User: How does this 70-residue minibinder sit on its target, a putative ester cyclase from Nocardioides?

Target: MPSNAEIARDLYLSWNERDFDRAAEMVKPDSEIIVVGTGEKFIGPDGVRRYDSNWAEGFPDGEITVDNILDAGDCVVVEFTGRGTHTGTLPTSMGPIPPTGRQLTLSLCDVLEFQEGKVKRQRSYFDTGSMMMQLGLLPEQAEAAQEAPR

Starting binder: SRREEEIEAQADRILQAMQPLYFFMMVLKQNGISGSPELRRLYRDAKRLYQRLFREYERLERRLERIRRQ

The predicted pose of the binder on its target:
Amino acid sequence: MPSNAEIARDLYLSWNERDFDRAAEMVKPDSEIIVVGTGEKFIGPDGVRRYDSNWAEGFPDGEITVDNILDAGDCVVVEFTGRGTHTGTLPTSMGPIPPTGRQLTLSLCDVLEFQEGKVKRQRSYFDTGSMMMQLGLLPEQAEAAQEAPR
Amino acid sequence: SRREEEIEAQADRILQAMQPLYFFMMVLKQNGISGSPELRRLYRDAKRLYQRLFREYERLERRLERIRRQ
Repeated sequence: MPSNAEIARDLYLSWNERDFDRAAEMVKPDSEIIVVGTGEKFIGPDGVRRYDSNWAEGFPDGEITVDNILDAGDCVVVEFTGRGTHTGTLPTSMGPIPPTGRQLTLSLCDVLEFQEGKVKRQRSYFDTGSMMMQLGLLPEQAEAAQEAPR
Repeated sequence: SRREEEIEAQADRILQAMQPLYFFMMVLKQNGISGSPELRRLYRDAKRLYQRLFREYERLERRLERIRRQ
């Protein structure tokens, strides 16, 4: 049986391969992903597919790097970096964000809770202000973007 | 072409309006709309406006695609 840490590593590698069906197999039927900064939730295997595909749609060239895994048995913490260019429309609960063409490098920390070798709950932490700044969504940036070449 | 440039300019103006509106919605969502009916209404109205702007932006982008294929 793989350890929960080994399962977590495989889950994050599945995203780089866009294998969202594999990711969906690694979670409990009633699992949830919680984006802590916004409170948005994604439930079960279908929620995993939507969460992962949202990121992949916004960032077709996106890649993640696992920076650290802390194994605490039924709880695993994954620190990782996401990189990509915002060339697709990014779905969000507040509405889709049209492509900005800007590059994003985002540091994330996910806390995974396991039951019977599957993820029961995933809390994702990242700096939403930094994300908005990099994508040009702060008010000062929005005014300046009108002067940029298209 | 001149028509293409006019559509691009209109799409850019819509994007310019959408970006600060997105920021405004994020601020409301992160900072306590759950405790204020007035802020929940404001968030809802802002989201509705944002989604209308996105649909118009998409309409303009589709027009540009058609023109560019000709």

Advisor: Two binder helices lie against the target loop running from T89 to P98. Helix 1 also reaches target G37 and T38, the helical residues T128 and M132, and the stretch from L137 onward. All structures and outcomes here are computed, not measured.

User: Round 1 puts Q16R+F54L+E61R into the binder. What happens?

Advisor: Q16 in helix 1 hydrogen-bonds to target Q146. In helix 2, F54 rests against target T89, P96 and P98, while E61 has no lasting partner. The variant is a far poorer predicted binder than the start. R16 loses the hydrogen bond and L54 no longer reaches T89; either loss could contribute.

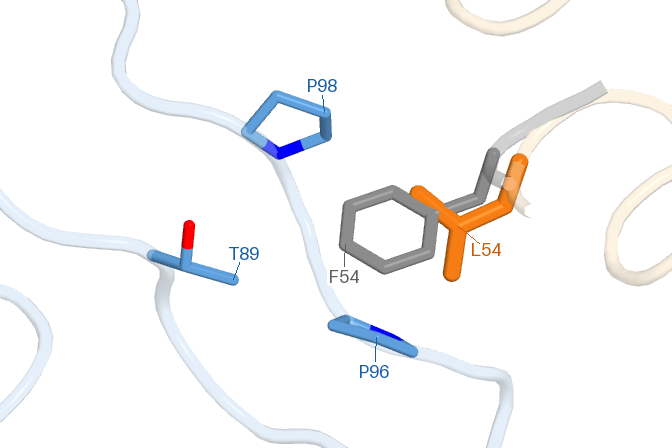
F54L beside T89, P96 and P98, with the old side chain gray, the new one orange and target residues blue. Dashes in these pictures mark polar contacts in a single prediction; some don't hold up in repeat predictions, and the text doesn't count them.

User: What about L15Y in round 2?

Advisor: L15, in helix 1, touches target P98. Predicted binding is essentially unchanged, so the start remains the current lead. Tyrosine adds contact with target P99 and a hydrogen bond to its backbone, which may only repay the cost of displacing water.

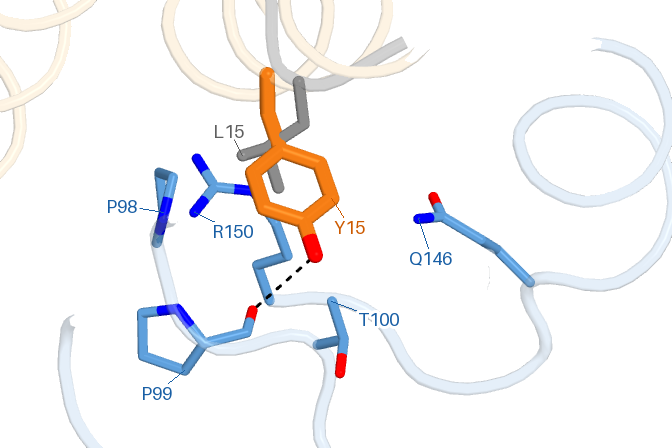
L15Y near target P98, P99 and T100.

User: And E8T+Y22N+F23L in round 3?

Advisor: Along helix 1, E8 has no stable contact, Y22 hydrogen-bonds to target T92 and meets M94 and I97, and F23 covers target M132, L138 and P139. The set is predicted to be severely damaging. The binder cannot be placed reliably, so new contacts are unknown, though losing both aromatic rings is a plausible cause.

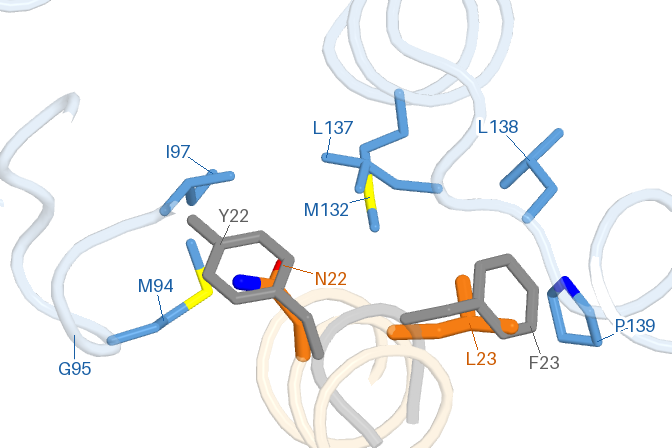
Y22N+F23L among target M94, I97, M132 and L138.

User: How does round 4, D12A+Q16E+Y50N, fare?

Advisor: D12 lacks a regular partner, Q16 bonds to target Q146, and Y50 in helix 2 lies over target G95 and P96, hydrogen-bonding to the proline's backbone. This comes out far behind in the prediction. No dependable arrangement emerges; Y50N is a suspect, but is not isolated here.

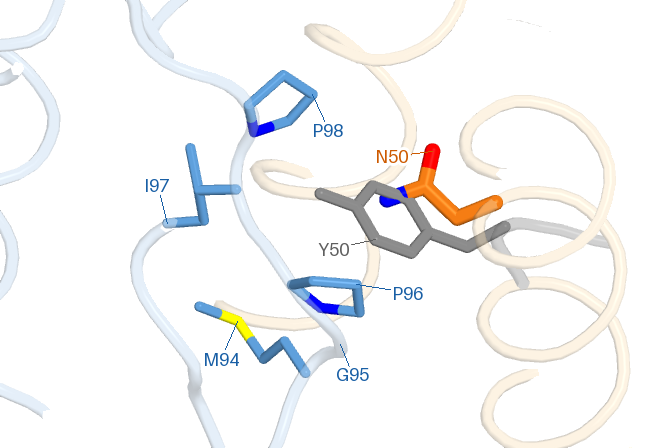
Y50N beside target G95 and P96.

User: Round 5 is L15F+M18A+Q30H. What follows?

Advisor: L15 and M18 touch target P98, and Q30, further along helix 1, hydrogen-bonds to target T128 and the G37 backbone. The combination is predicted to impair binding greatly. F15 keeps P98 and H30 keeps G37, but A18 loses contact and the T128 bond disappears. Those losses may outweigh a new contact between binder Y22 and target M132.

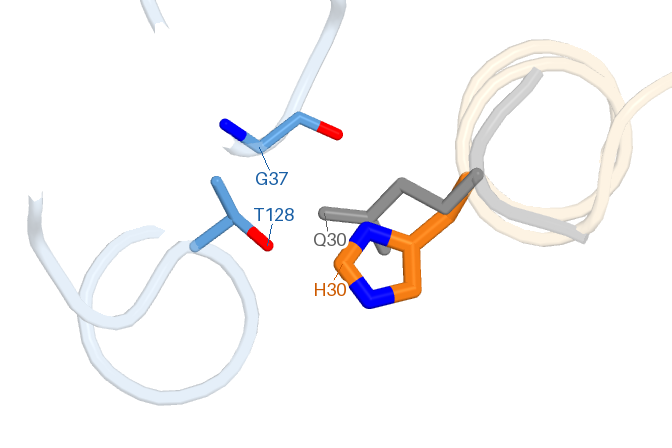
Q30H with target G37 and T128.

User: What does M26F do in round 6?

Advisor: M26, in helix 1, sits among target T38, M94 and M132. The substitution is predicted to improve binding and enters the current lead. F26 meets target M94, T128 and M132, and binder Y22 gains M132. The rigid ring probably fills the space between the methionines better, even though Y22 loses packing against target T92 and binder Q30 loses its T128 bond.

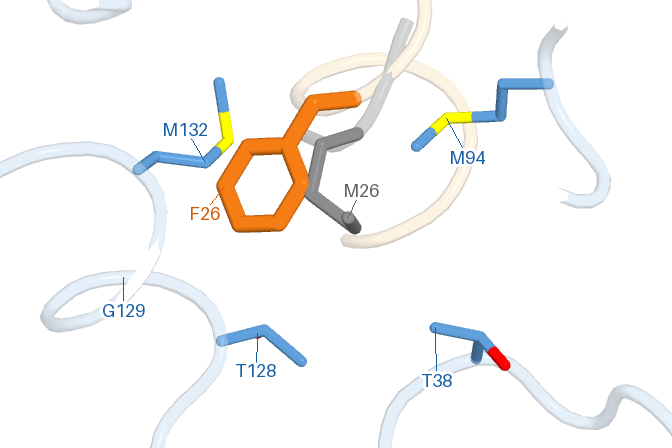
M26F among target T38, M94, T128 and M132.

User: And round 7, Q16H+F26D+Y57F?

Advisor: Q16 touches target Q146, F26 has the contacts just described, and Y57 in helix 2 leans on target P98. The result is a poorer predicted binder. H16 only grazes target A142, F57 keeps P98, and binder Q30 regains its T128 bond. D26 still borders both methionines, where burying a charge is probably costly.

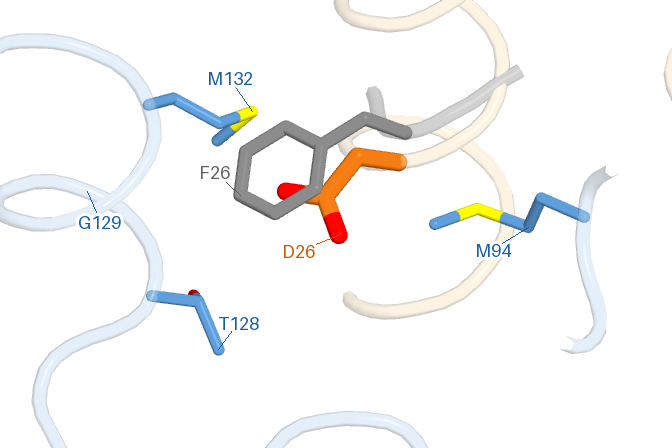
F26D near target M94, T128 and M132.

User: What comes of F23R+Y43F+F54L in round 8?

Advisor: F23 contacts target M132, L138 and P139, Y43 in helix 2 meets target M94, and F54 spans target T89, P96 and P98. In the prediction, this falls far behind. F43 retains M94, but R23 loses M132, L54 loses T89, and binder M25 parts from M94. A charge beside nonpolar residues and thinner packing could both matter.

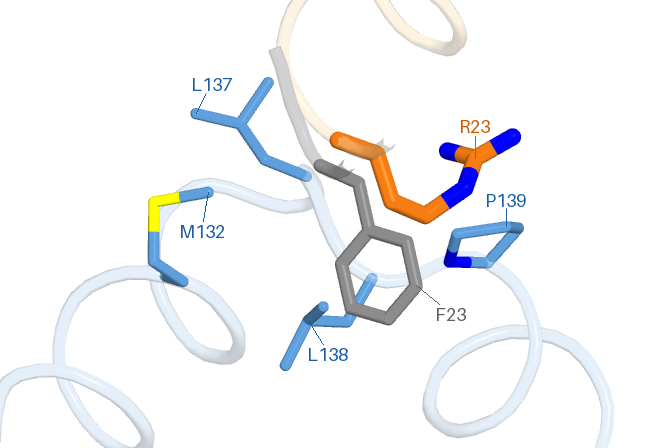
F23R beside target M132, L138 and P139.

User: Round 9 takes D12A alone. Does it matter?

Advisor: In the current lead, D12 of helix 1 touches target R150. Alanine is predicted to be tolerated, without gain, and is not kept. The contact vanishes, suggesting that it contributes little.

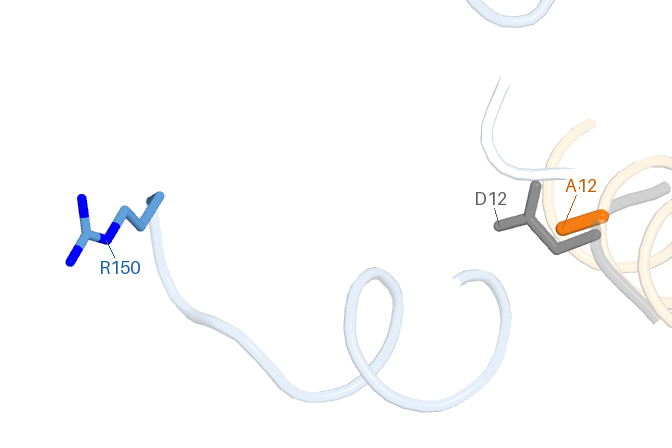
D12A with target R150.

User: How about F23H+Y43K+Y50D in round 10?

Advisor: F23 lies against target M132, L138 and P139, Y43 against target M94, and Y50 against target G95 and P96. These substitutions are predicted to impair binding severely. There is no trustworthy placement to inspect, but polar and charged groups probably suit these largely nonpolar surfaces badly.

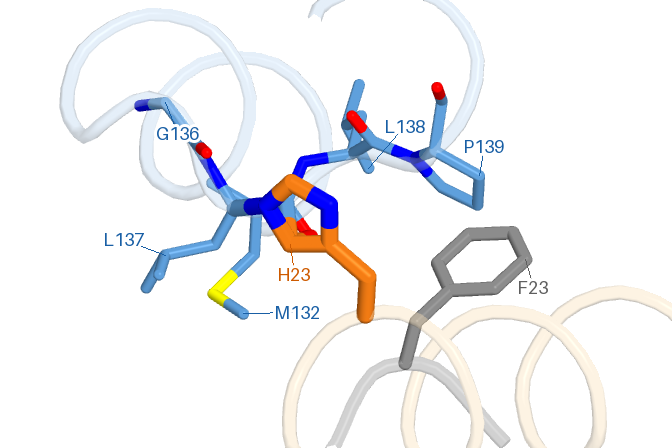
F23H near target M132, L137, L138 and P139.

User: Round 11 brings Q19A+K29I+Q51M. What is the result?

Advisor: In helix 1, Q19 touches target L137 and K29 now just brushes target T38, S93 and M94; Q51 in helix 2 has no settled contact. The variant comes out ahead in the prediction and becomes the current lead. A19 keeps L137, I29 settles against M94, and M51 reaches target P96. Added nonpolar packing is the likely benefit, though no single substitution can take the credit.

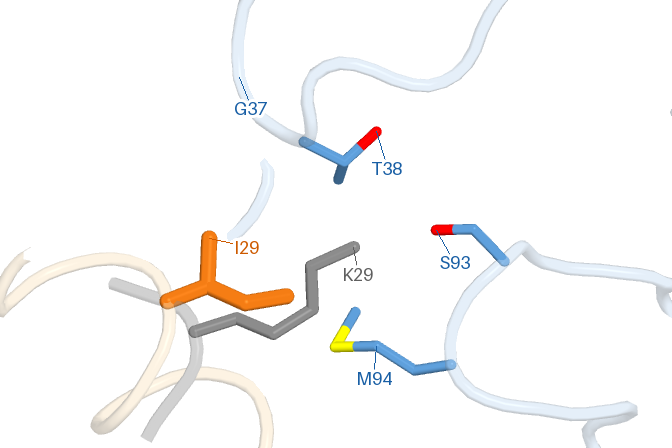
K29I beside target T38, S93 and M94.

User: And L15T+F23V+N31L in round 12?

Advisor: All lie in helix 1, with L15 on target P98, F23 now on target L138 and P139, and N31 without a steady partner. This is a better predicted binder, and all three carry forward. T15 keeps P98, V23 meets target L137 and L138, and L31 remains unengaged. Binder Q30 regains its bond to the target G37 backbone, so the helix may seat more comfortably.

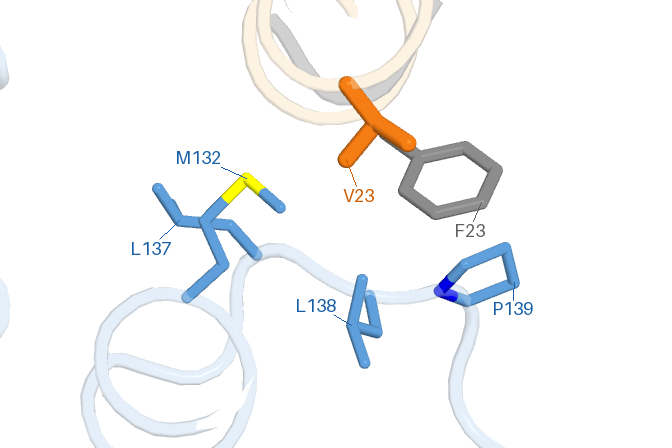
F23V with target L137, L138 and P139.

User: What does round 13, M25L, change?

Advisor: M25, in helix 1, touches target M94. The two designs come out about level in the prediction, and methionine stays. Leucine also reaches M94, apparently an adequate nonpolar substitute, although binder Y43 loses its own contact there.

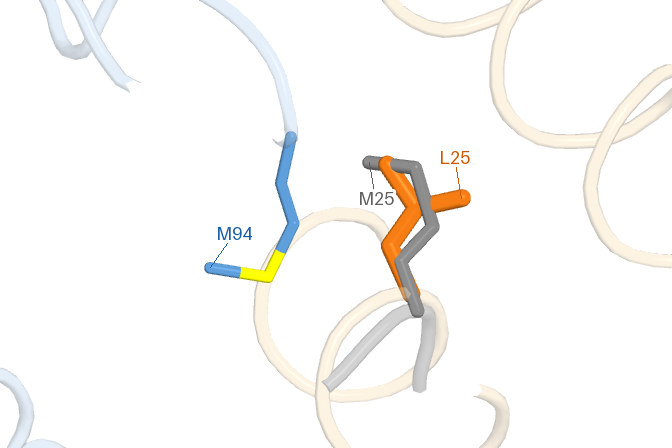
M25L against target M94.

User: How does T15W+Y43I+Y57F do in round 14?

Advisor: T15 and Y57 both touch target P98, and Y43 touches target M94. The set is predicted to be damaging. W15 spreads across target I97, P98, T100 and L137, and F57 keeps P98, but I43 loses contact. That gap, or the bulk of tryptophan, may outweigh the added surface.

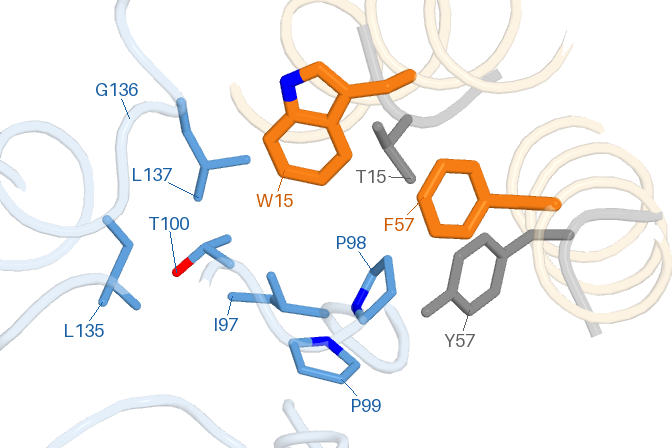
T15W+Y57F around target I97, P98, T100 and L137.

User: And M25N in round 15?

Advisor: M25 again starts against target M94. Asparagine makes a poorer predicted binder. It still touches M94, while binder Y43 loses that contact. Since Y43 does the same with the tolerated leucine, the likelier problem is a polar amide beside the target methionine.

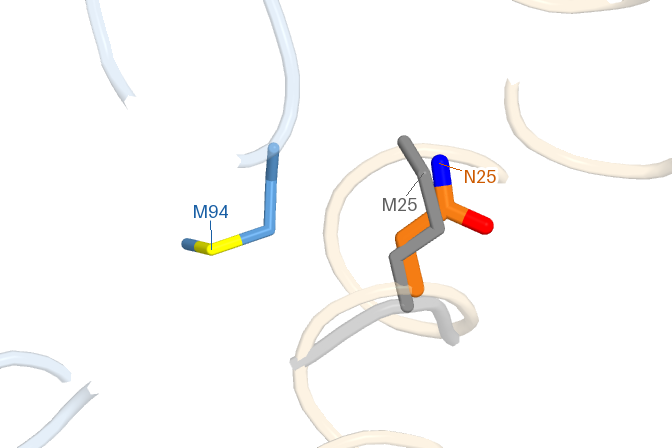
M25N against target M94.

User: Round 16 is V23L+F26L+I29L. Where does it land?

Advisor: V23 meets target L137 and L138, F26 meets target T38, M94, T128 and M132, and I29 shares T38 and M94. It comes out behind in the prediction. L23 shifts to target M132 and P139, L26 loses T38, L29 keeps its partners, and binder Y22 loses L137. Everything remains nonpolar, so shape probably matters too.

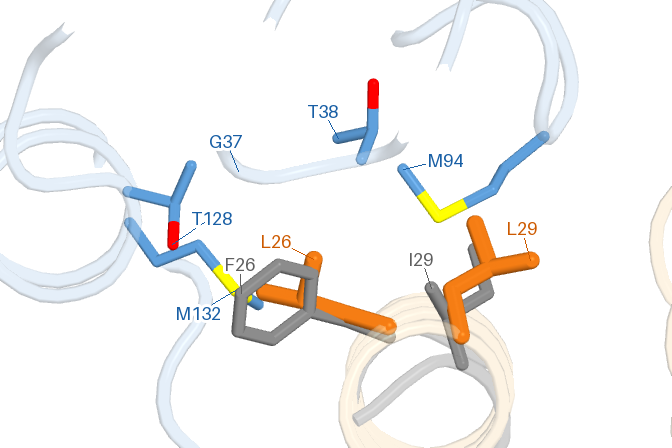
F26L+I29L among target T38, M94, T128 and M132.

User: What about V23I+Q30M+K47R in round 17?

Advisor: V23 touches target L137 and L138, and Q30 bonds to the target G37 backbone. K47 in helix 2 bonds to the target S93 backbone and lies along M94. Together the changes are predicted to impair binding. I23 and R47 preserve their contacts while M30 disengages, making the lost hydrogen bond a plausible but unproven cause.

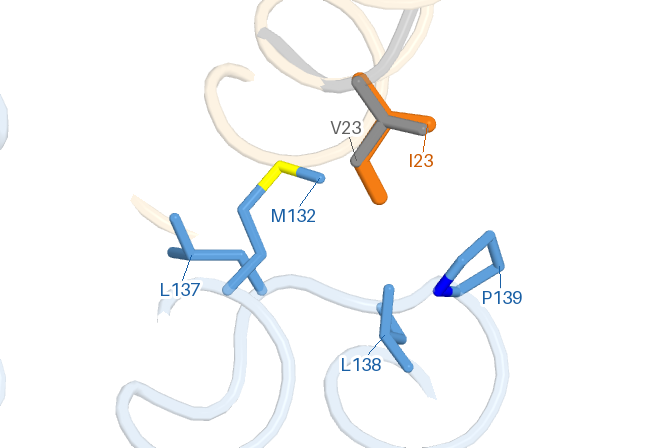
V23I beside target L137 and L138.

User: What happens with Y57I in round 18?

Advisor: Y57 rests on target P98. Isoleucine is predicted to be damaging. Both it and binder T15 lose touch with P98, suggesting that the ring's reach helps seat this end of the interface.

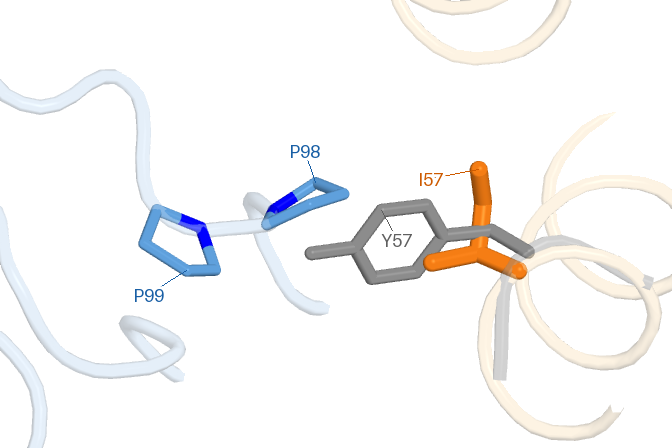
Y57I near target P98 and P99.

User: And Y50A in round 19?

Advisor: Y50 covers target G95 and P96 and bonds to the P96 backbone. The variant is a much poorer predicted binder. Alanine makes no lasting contact, and binder Y22 leaves target T92 and M132, bonding to the P96 backbone instead. Y50 thus appears both to grip the loop and to keep Y22 in position.

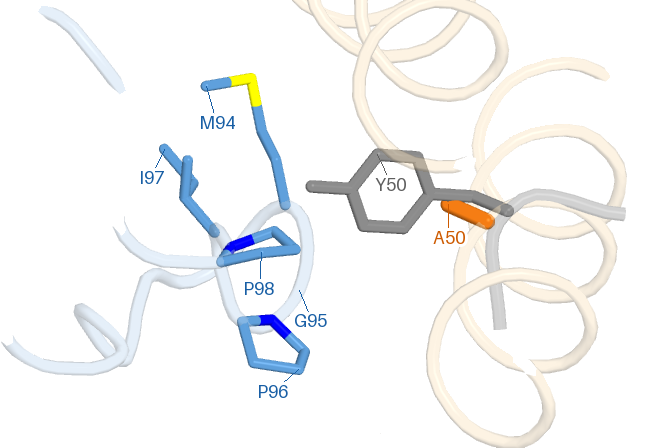
Y50A beside target G95, P96 and I97.

User: Which design is best overall?

Advisor: The current lead from round 12, carrying L15T+Q19A+F23V+M26F+K29I+N31L+Q51M. It is a far better predicted binder than the start, with a confidently modelled interface.

Its sequence: SRREEEIEAQADRITQAMAPLYVFMFVLIQLGISGSPELRRLYRDAKRLYMRLFREYERLERRLERIRRQ

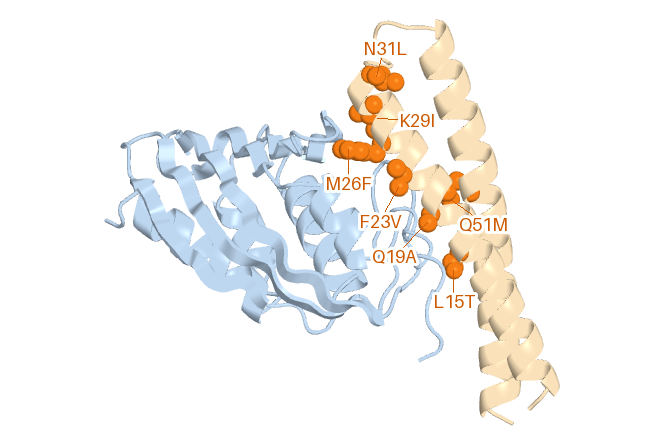
The final complex, with the target pale blue, the binder pale orange and side chains that differ from the start as orange spheres.

User: What does this target want from a binder?

Advisor: The predictions favor a nonpolar enclosure around target M94, built from binder Y22, M25, F26, I29 and Y43, with K47 alongside. Phenylalanine is preferred to methionine at 26, while 25 accepts methionine or leucine. They also favor rings against the target prolines, especially binder Y50 on P96 and Y57 on P98, accompanied by binder M18, M51 and F54.

Less certainly, because the evidence comes from combined substitutions, they favor compact binder residues at 19 and 23 beside target L137, and binder Q30 bonding to the target G37 backbone. Extra contacts from binder positions 12 and 15 bring no evident predicted gain. The changes to avoid are removing the rings at 50 or 57, putting a polar group at 25, and probably shrinking 22 or 54 or placing charge at 23 or 26.